Interviewer: The target is a Schlafen AlbA-2 domain-containing protein from Cytophagales.

Target sequence: MTLQDITKLAQKGEGLHVEFKKKAAHPEKIVKEIIAMANTDGGYLLLGVDDDGTVSGQRYIEEEVYAMDKAIKELIHPPMVVERNTLAINQKKGVAIYRVLKSKDAPHFTLEEKKRKAYVRVADRSIQASREMWEIMKRKKSPKNVIFKYGKKEELLMKALATQPYITLREYMAMARIPVYIASRTLVKLVLANVLEIIPQESEDKFITKAHHLYS

Starting minibinder: MSEEYRIVLPQSLEKGEPYVILYRTKNGEIKVKSAKTVEEALKIIEEIKSSSEDLESNELVLMAKQ

Modelled complex:
């Protein structure tokens, strides 16, 4: 990867597949971006790039890389390998590029005060995965046929999605008058069966029908 | 963790049809239909439900082959 390639990535701006960091000031926070990319669709973390896409570089790029490489090794579970290239801009400054592949071992997570937290990429942000998103990623790692009874709670859900663009877990619980574990399990099964799509959100995930998605 | 499926379903009737719909009629017969897409599968379910003096409540099972 050349300096021209990095400049092209930076000119496109941050997004689903690209994150900029000026420096590795808080490696423990930055690894969440790497986790989110690995759990979603891969991408690049550009170290030495300003928020506006300026490739300004870092004077002590090898110290920044050391901090990031250590954090990746120590904080990400299960372990993952991230490709890294370091390039000089001039005699004093360099940039680093971390290439993150979509991981077959997802979900990756951190341990934060004894809690496992996974992250997923949505637009240019990395957000904490919900319980449902985590379960979906986990079951996609070892795919099995999805078999379930299609009864009243499923019919009611699909009827609602014929007249509204999405439904949340809490809306489904209330509408179907079912406990959270039943609602959660049902939504997860329908996503795994490719009947629904999950769109992760910071507040509540949005579940949409795949049939309607095909015409949007 | 997740609920274990206890229903053993027959293989798809046609190759390349990952959605299998199994249902029980009121006279006790077990019927199987299959679909290539989720849209077709949902349409079949609606047809079974809307025409179904044959269908017992909650006796329709969907399998999505992975």
């Amino acid at each position: 990867m050349t300096l021209q390639d990095i400049t092209k990535l930076a000119q496109k701006g941050e997004g689903l597949h690209v994150e900029f960091k000026k420096k590795a000031a808080h490696p423990e926070k930055i690894v969440k971006e790497i986790i989110a990319m690995a759990n979603t669709d891969g991408g690049y973390l550009l170290l030495g790039v300003d928020d506006d896409g300026t490739v300004s570089g870092q004077r002590y790029i090898e110290e920044e890389v050391y901090a990031m490489d250590k954090a990746i090794k120590e904080l990400i579970h299960p372990p993952m390998v991230v490709e890294r290239n370091t390039l000089a801009i001039n005699q004093k400054k360099g940039v680093a590029i971390y290439r993150v592949l979509k991981s077959k071992d997802a979900p990756h997570f951190t341990l934060e005060e004894k809690k496992r937290k996974a992250y997923v990429r949505v637009a240019d942000r990395s957000i904490q995965a919900s319980r449902e998103m985590w379960e979906i990623m986990k079951r996609k790692k070892s795919p099995k046929n999805v078999i379930f009874k299609y009864g009243k709670k499923e019919e009611l859900l699909m009827k609602a999605l014929a007249t509204q663009p999405y439904i949340t877990l809490r809306e489904y619980m209330a509408m179907a008058r079912i406990p959270v574990y039943i609602a959660s399990r049902t939504l997860v099964k329908l996503v795994l069966a490719n009947v629904l799509e999950i769109i992760p959100q910071e507040s509540e995930d949005k579940f949409i029908t795949k049939a309607h998605h095909l015409y949007s | 963790m997740s609920e274990e499926y206890r229903i053993v379903l027959p293989q798809s009737l046609e190759k390349g049809e990952p959605y299998v719909i199994l249902y029980r009629t009121k006279n006790g017969e077990i019927k199987v239909k299959s679909a290539k897409t989720v849209e077709e599968a949902l349409k079949i379910i609606e047809e079974i439900k809307s025409s179904s003096e044959d269908l017992e409540s909650n006796e329709l099972v969907l399998m999505a082959k992975q």

All structures and binding effects here are computed, and would need experiments to confirm them. What does the binder substitution L62I do?

Designer: It is predicted to improve binding and becomes the baseline. Position 62, on the binder's third strand, keeps its backbone hydrogen bond and packing with target F148, and isoleucine also reaches target Y150. Its beta-branched shape suits a strand and may fit these aromatic rings better.

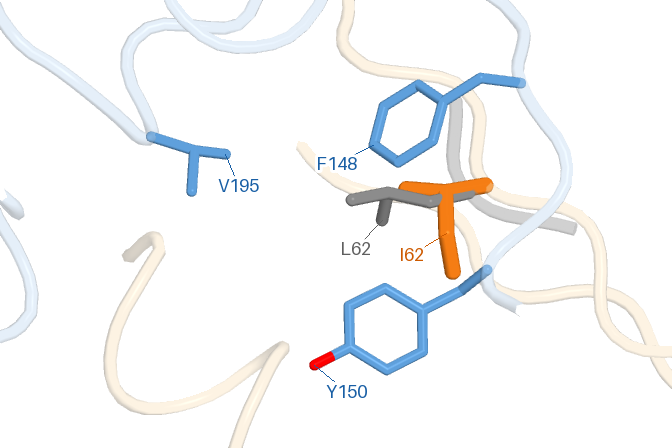
L62I is shown with the old side chain in gray, the new in orange, and target F148, Y150 and V195 in blue. The close-ups each come from a single predicted structure, whose polar contacts are dashed; the text counts only contacts that most of the models share.

Interviewer: What about E39L with K43P?

Designer: That variant ranks far lower. In the baseline's second helix, E39 rests against target A211 and K43 grazes target L214. The variant cannot be placed reliably on the target. Proline may disrupt the helix, though its effect cannot be separated from that of E39L.

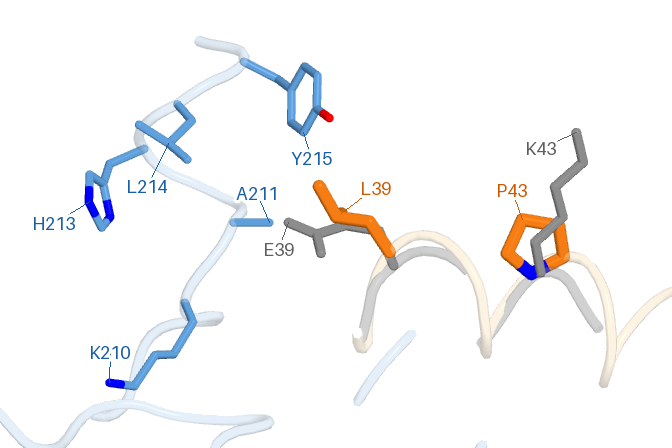
E39L and K43P are shown with target K210, A211, H213, L214 and Y215.

Interviewer: How do M1L and A64P fare?

Designer: They are computed to be unfavorable. Binder position 1 has no stable contact either way, but A64 pairs its backbone with target V146 and touches target A193. Proline, which has no amide hydrogen to donate, loses both and meets target K144. The binder shifts, and its L60 pairs with target F148 instead of Y150, suggesting a disturbed strand alignment.

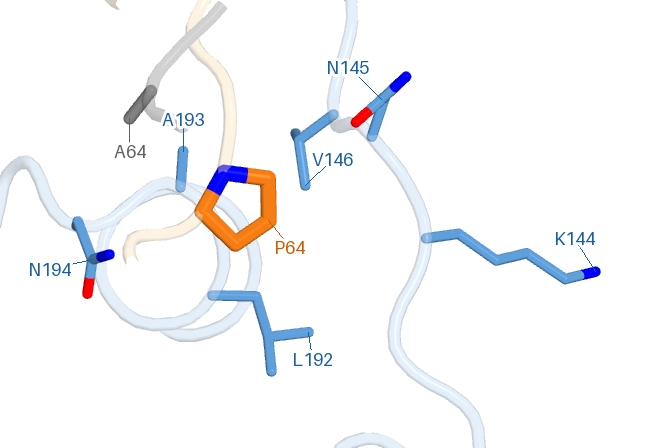
A64P is shown near target K144, V146 and A193, with the old binder laid onto the new pose.

Interviewer: And E39I, I45F and K65T together?

Designer: They are predicted to impair binding. In the baseline, binder E39, I45 and K65 contact target A211, Y150 and N145, respectively. The variant has no dependable bound arrangement. Phenylalanine might crowd the space beside target Y150, but any of the substitutions could contribute.

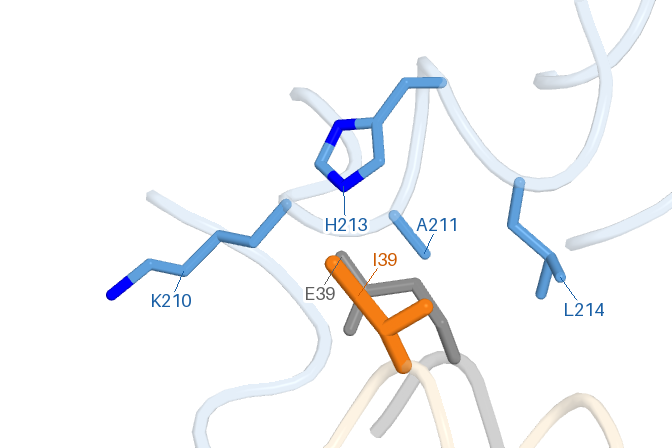
E39I is shown with target K210, A211, H213 and L214.

Interviewer: What happens with V38I and A64I?

Designer: The variant ranks lower, so the baseline still carries only L62I. Binder V38 nestles against target V195, K210 and A211, while binder A64 lies against target A193. Larger side chains may not fit these spots, though the variant's placement is too uncertain to show that.

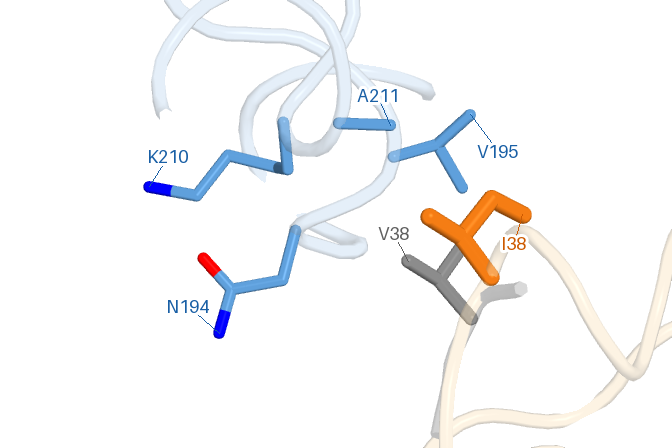
V38I is shown with target N194, V195, K210 and A211.

Interviewer: What do Q11E and K49F do?

Designer: The modelled interface improves, and both are kept. Binder K49 only brushes target Y150 and E155, whereas phenylalanine settles against Y150, and binder L42 gains contact with target M158. Position 11 makes no lasting contact, so aromatic packing is the likelier explanation, although it is not isolated.

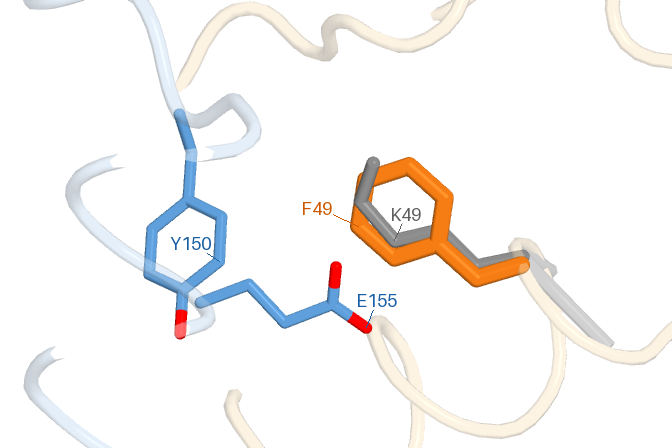
K49F is shown with target Y150 and E155.

Interviewer: How about P10E, I30L and V61I?

Designer: This variant ranks higher and becomes the baseline. Binder positions 10 and 30 stay off the interface, and position 61 skims target I147 and F148 with either side chain. Elsewhere, binder L13 and Q66 replace K65 against target N145, and binder F49 reaches target G151. These indirect changes single out no cause.

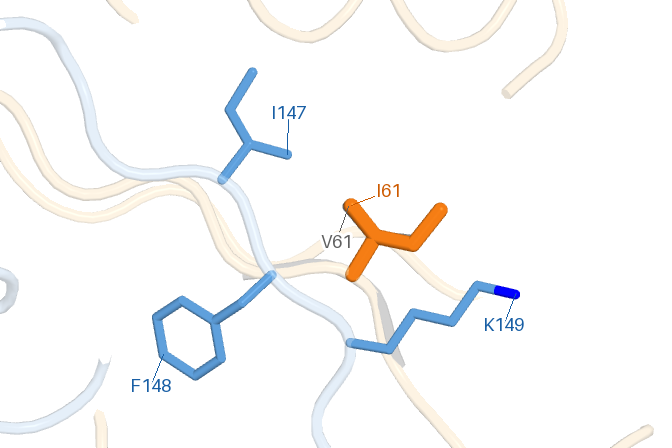
V61I is shown with target I147, F148 and K149.

Interviewer: What follows from L13M and S51N?

Designer: They are computed to be favorable and are carried forward. Methionine touches target N145 more lightly than leucine, and binder position 51 has no steady partner. The gain may come from new hydrogen bonds, from binder Y19 to the backbone of target N194 and from binder Q66 to that of target K144, although Q66 gives up its bond to target N145.

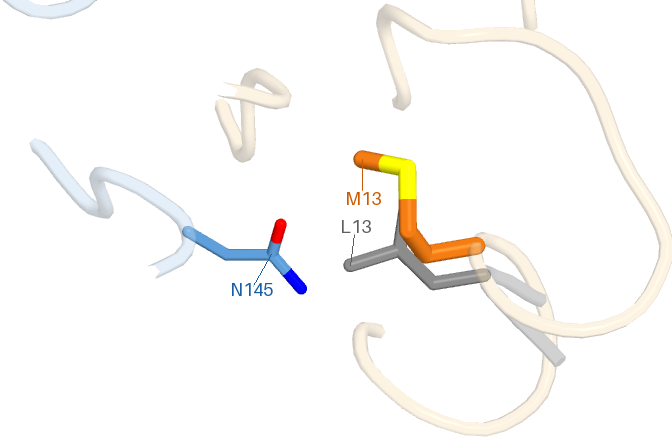
L13M is shown with target N145.

Interviewer: And K43W, A64H and Q66E?

Designer: The modelled interface deteriorates. Binder W43 does not engage the target, while H64 keeps its pairing with target V146 and adds contact with target N194. At binder position 66, glutamate loses target V146, L192 and the hydrogen bond to the K144 backbone, though it bonds with target N145. Unlike glutamine, its side chain cannot donate a hydrogen bond, which may contribute.

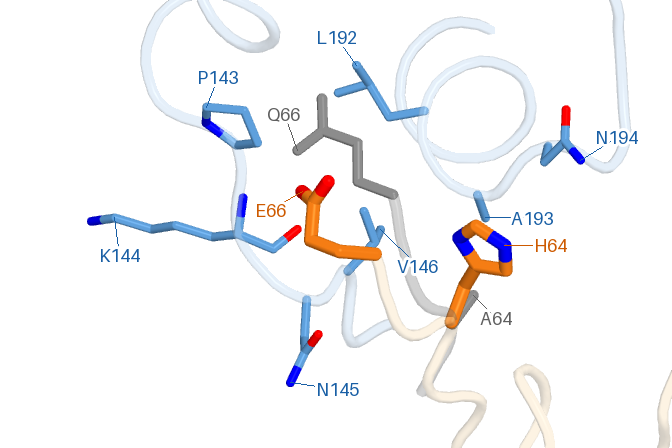
Q66E and A64H are shown with target P143 to V146 and L192 to N194.

Interviewer: What is the result of S12G with E39D?

Designer: The pair is predicted to improve binding and joins the baseline. Binder position 12 has no regular target contact. Aspartate keeps glutamate's contact with target A211 and its hydrogen bond to the target H212 backbone, while adding packing and further hydrogen bonding with that histidine. The shorter side chain may suit this loop, but S12G could also matter.

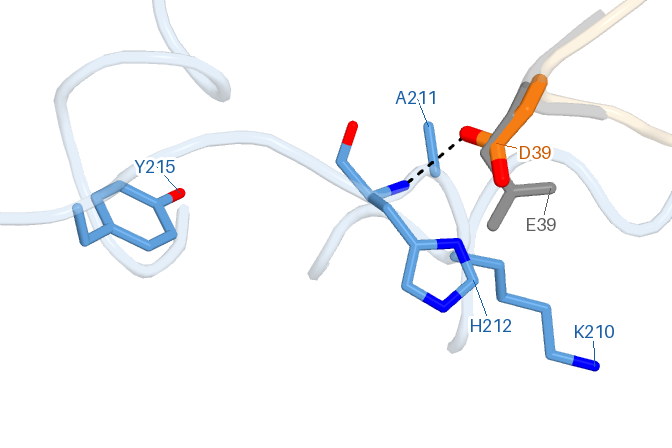
E39D is shown with target K210, A211, H212 and Y215.

Interviewer: How do M13L, S34A and E53S compare?

Designer: They rank lower. Binder position 13 still just grazes target N145, and positions 34 and 53 remain out of contact. However, binder Y19 loses its hydrogen bond to target N194, and binder Q66 loses those to target R139 and K144. This partly reverses the changes that accompany L13M, hinting that methionine helps indirectly.

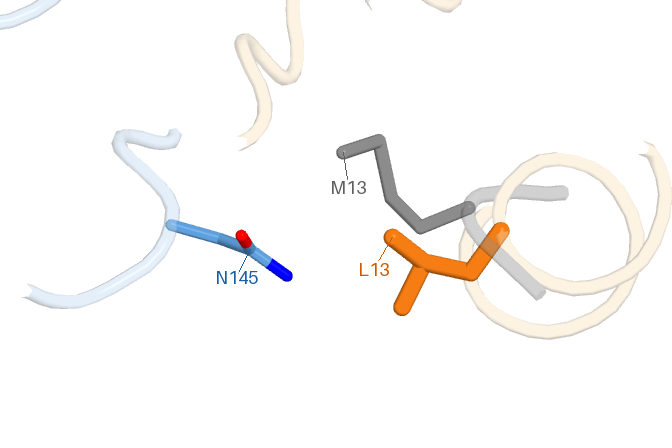
M13L is shown with target N145.

Interviewer: What about F49L with I62D?

Designer: That is computed to be unfavorable. The binder sits differently: both positions leave target Y150, and position 62 loses its pairing with target F148. Binder L49 and D62 make only glancing contact with target N145 and I147, respectively. A charged aspartate is probably costly against an aromatic surface, and removing the binder's ring may add to that.

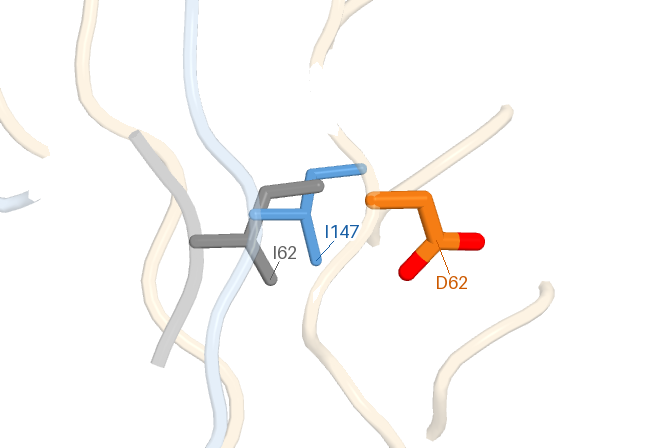
I62D is shown near target I147, with the old binder laid onto the new pose.

Interviewer: And E59K with K65R?

Designer: The modelled interface deteriorates sharply. Binder E59, in a loop, forms a salt bridge with target K149, and lysine loses that contact, plausibly because like charges repel. Arginine at position 65 remains peripheral, near target N145. Binder Q66 also loses target R139 and L192, so the salt bridge may be only part of the cost.

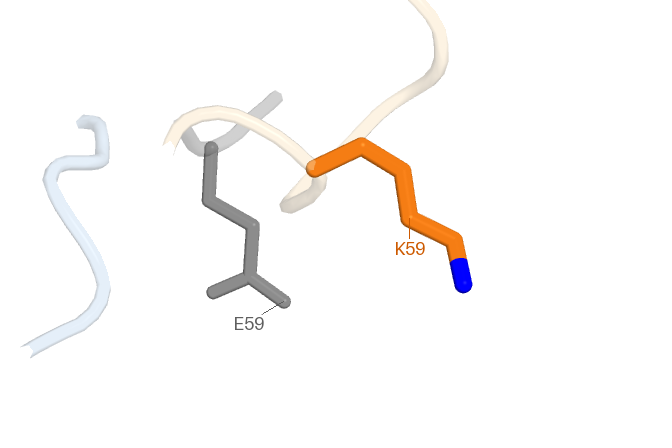
E59K is shown with the old binder laid onto the new pose and no target residue close enough to draw.

Interviewer: What do M1L, L42V and I45E give?

Designer: They are predicted to impair binding greatly. In the baseline, binder M1 now lies against target I147, while binder L42 and I45 both meet target Y150. No reliable complex emerges for the variant. Shortening one helix side chain and charging its neighbor probably undermines the nonpolar cover over that tyrosine.

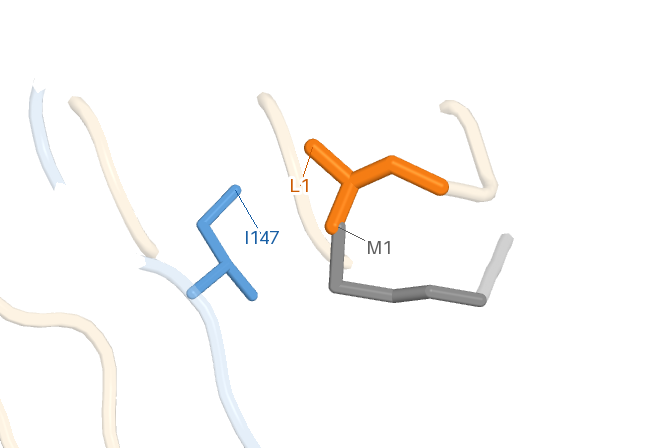
M1L is shown near target I147, with the variant laid onto the earlier design's pose.

Interviewer: How does I45F fare with M63I?

Designer: The variant ranks far lower. Binder position 45 still contacts target Y150, and position 63 still contacts target N145 and I147, so the local contacts do not explain the drop. Elsewhere, binder M1 loses target I147, and binder Q66 loses target R139 and L192. Both variants containing I45F rank lower, which suggests excess bulk without isolating it.

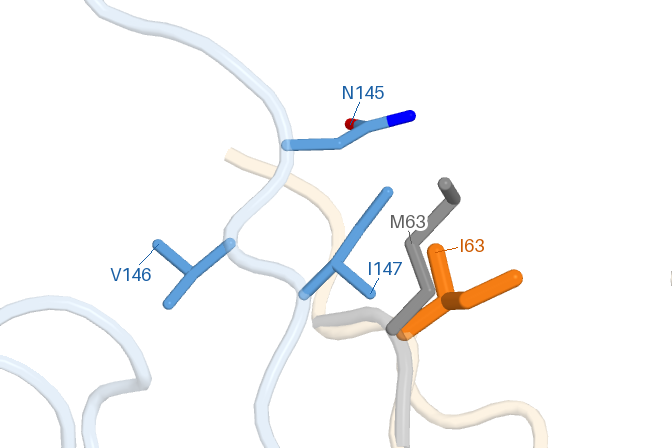
M63I is shown with target N145, V146 and I147.

Interviewer: What happens with V38T, L42K and N58Y?

Designer: They are computed to be strongly unfavorable. Binder V38 normally meets target V195 and A211, L42 meets target Y150, and N58 skirts target Y150 to K152. The variant's position on the target is unresolved. Putting a hydroxyl and a charge on the helix's nonpolar face is a plausible cause.

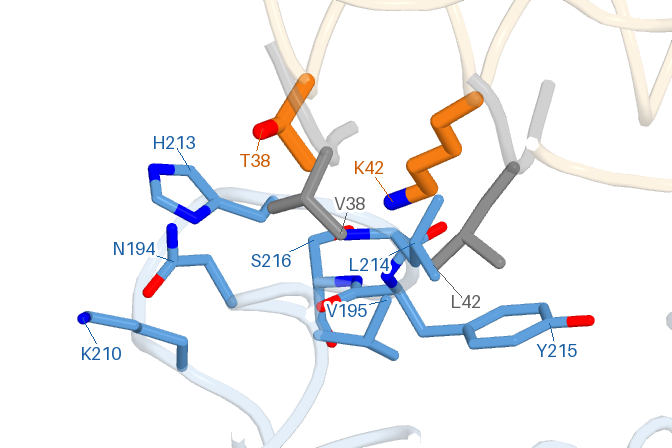
V38T and L42K are shown with target N194, V195, K210 and H213 to S216.

Interviewer: And Y5E with D39E?

Designer: Predicted binding is essentially unchanged, and the baseline stays. Binder position 5 has no persistent contact, while glutamate at 39 keeps target A211 but loses target H212. The histidine contacts therefore seem dispensable, unless Y5E offsets their loss.

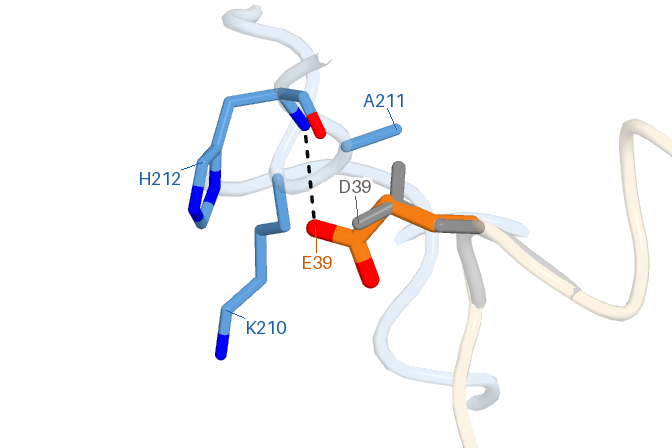
D39E is shown with target K210, A211 and H212.

Interviewer: What about I45A and L60Q?

Designer: They rank far lower. In the baseline, binder I45 leans on target Y150, and binder L60 pairs with that residue's backbone. The variant yields no trustworthy placement. Alanine removes nonpolar bulk, and glutamine may support the strand less well, so both could loosen the same site.

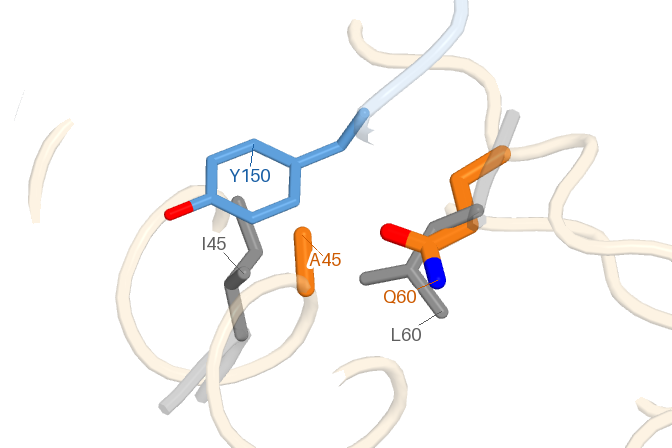
L60Q and I45A are shown with target Y150.

Interviewer: Which design ranks highest overall?

Designer: The one carrying P10E, Q11E, S12G, L13M, I30L, E39D, K49F, S51N, V61I and L62I. It ranks far above the start, and its interface is predicted with confidence.

Final sequence: MSEEYRIVLEEGMEKGEPYVILYRTKNGELKVKSAKTVDEALKIIEEIFSNSEDLESNELIIMAKQ

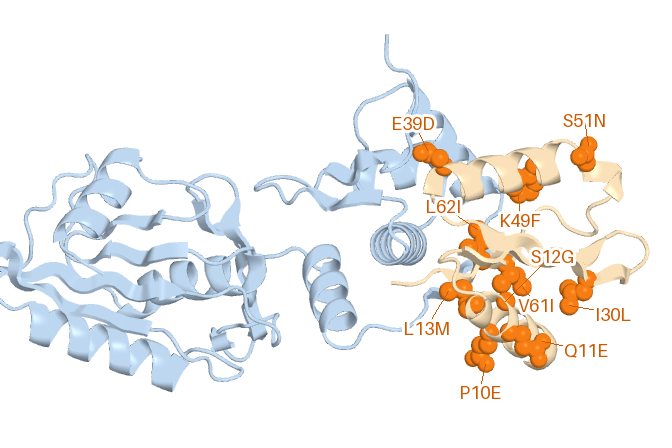
The final complex is shown with the target in pale blue, the binder in pale orange and side chains that differ from the start as orange spheres.

Interviewer: What does this target want from a binder?

Designer: The predictions favor a binder strand whose L60, I62 and A64 pair with the backbone of target Y150, F148 and V146, with isoleucine preferred at 62 and a small residue at 64. They also favor nonpolar cover, with binder L42, I45 and aromatic F49 around target Y150, V38 against target V195, and M63 beside target I147.

At the edges, they favor an acidic binder residue at 59 facing target K149, and hydrogen bond donors, Y19 and Q66, reaching the target backbone. Either acidic side chain appears acceptable at binder position 39.

Most substitutions come in groups, so individual preferences remain inferences. Still, the predictions argue against proline in the contacting helix or strand, polar or charged groups on the nonpolar face, resizing binder I45, and a positive charge opposite target K149.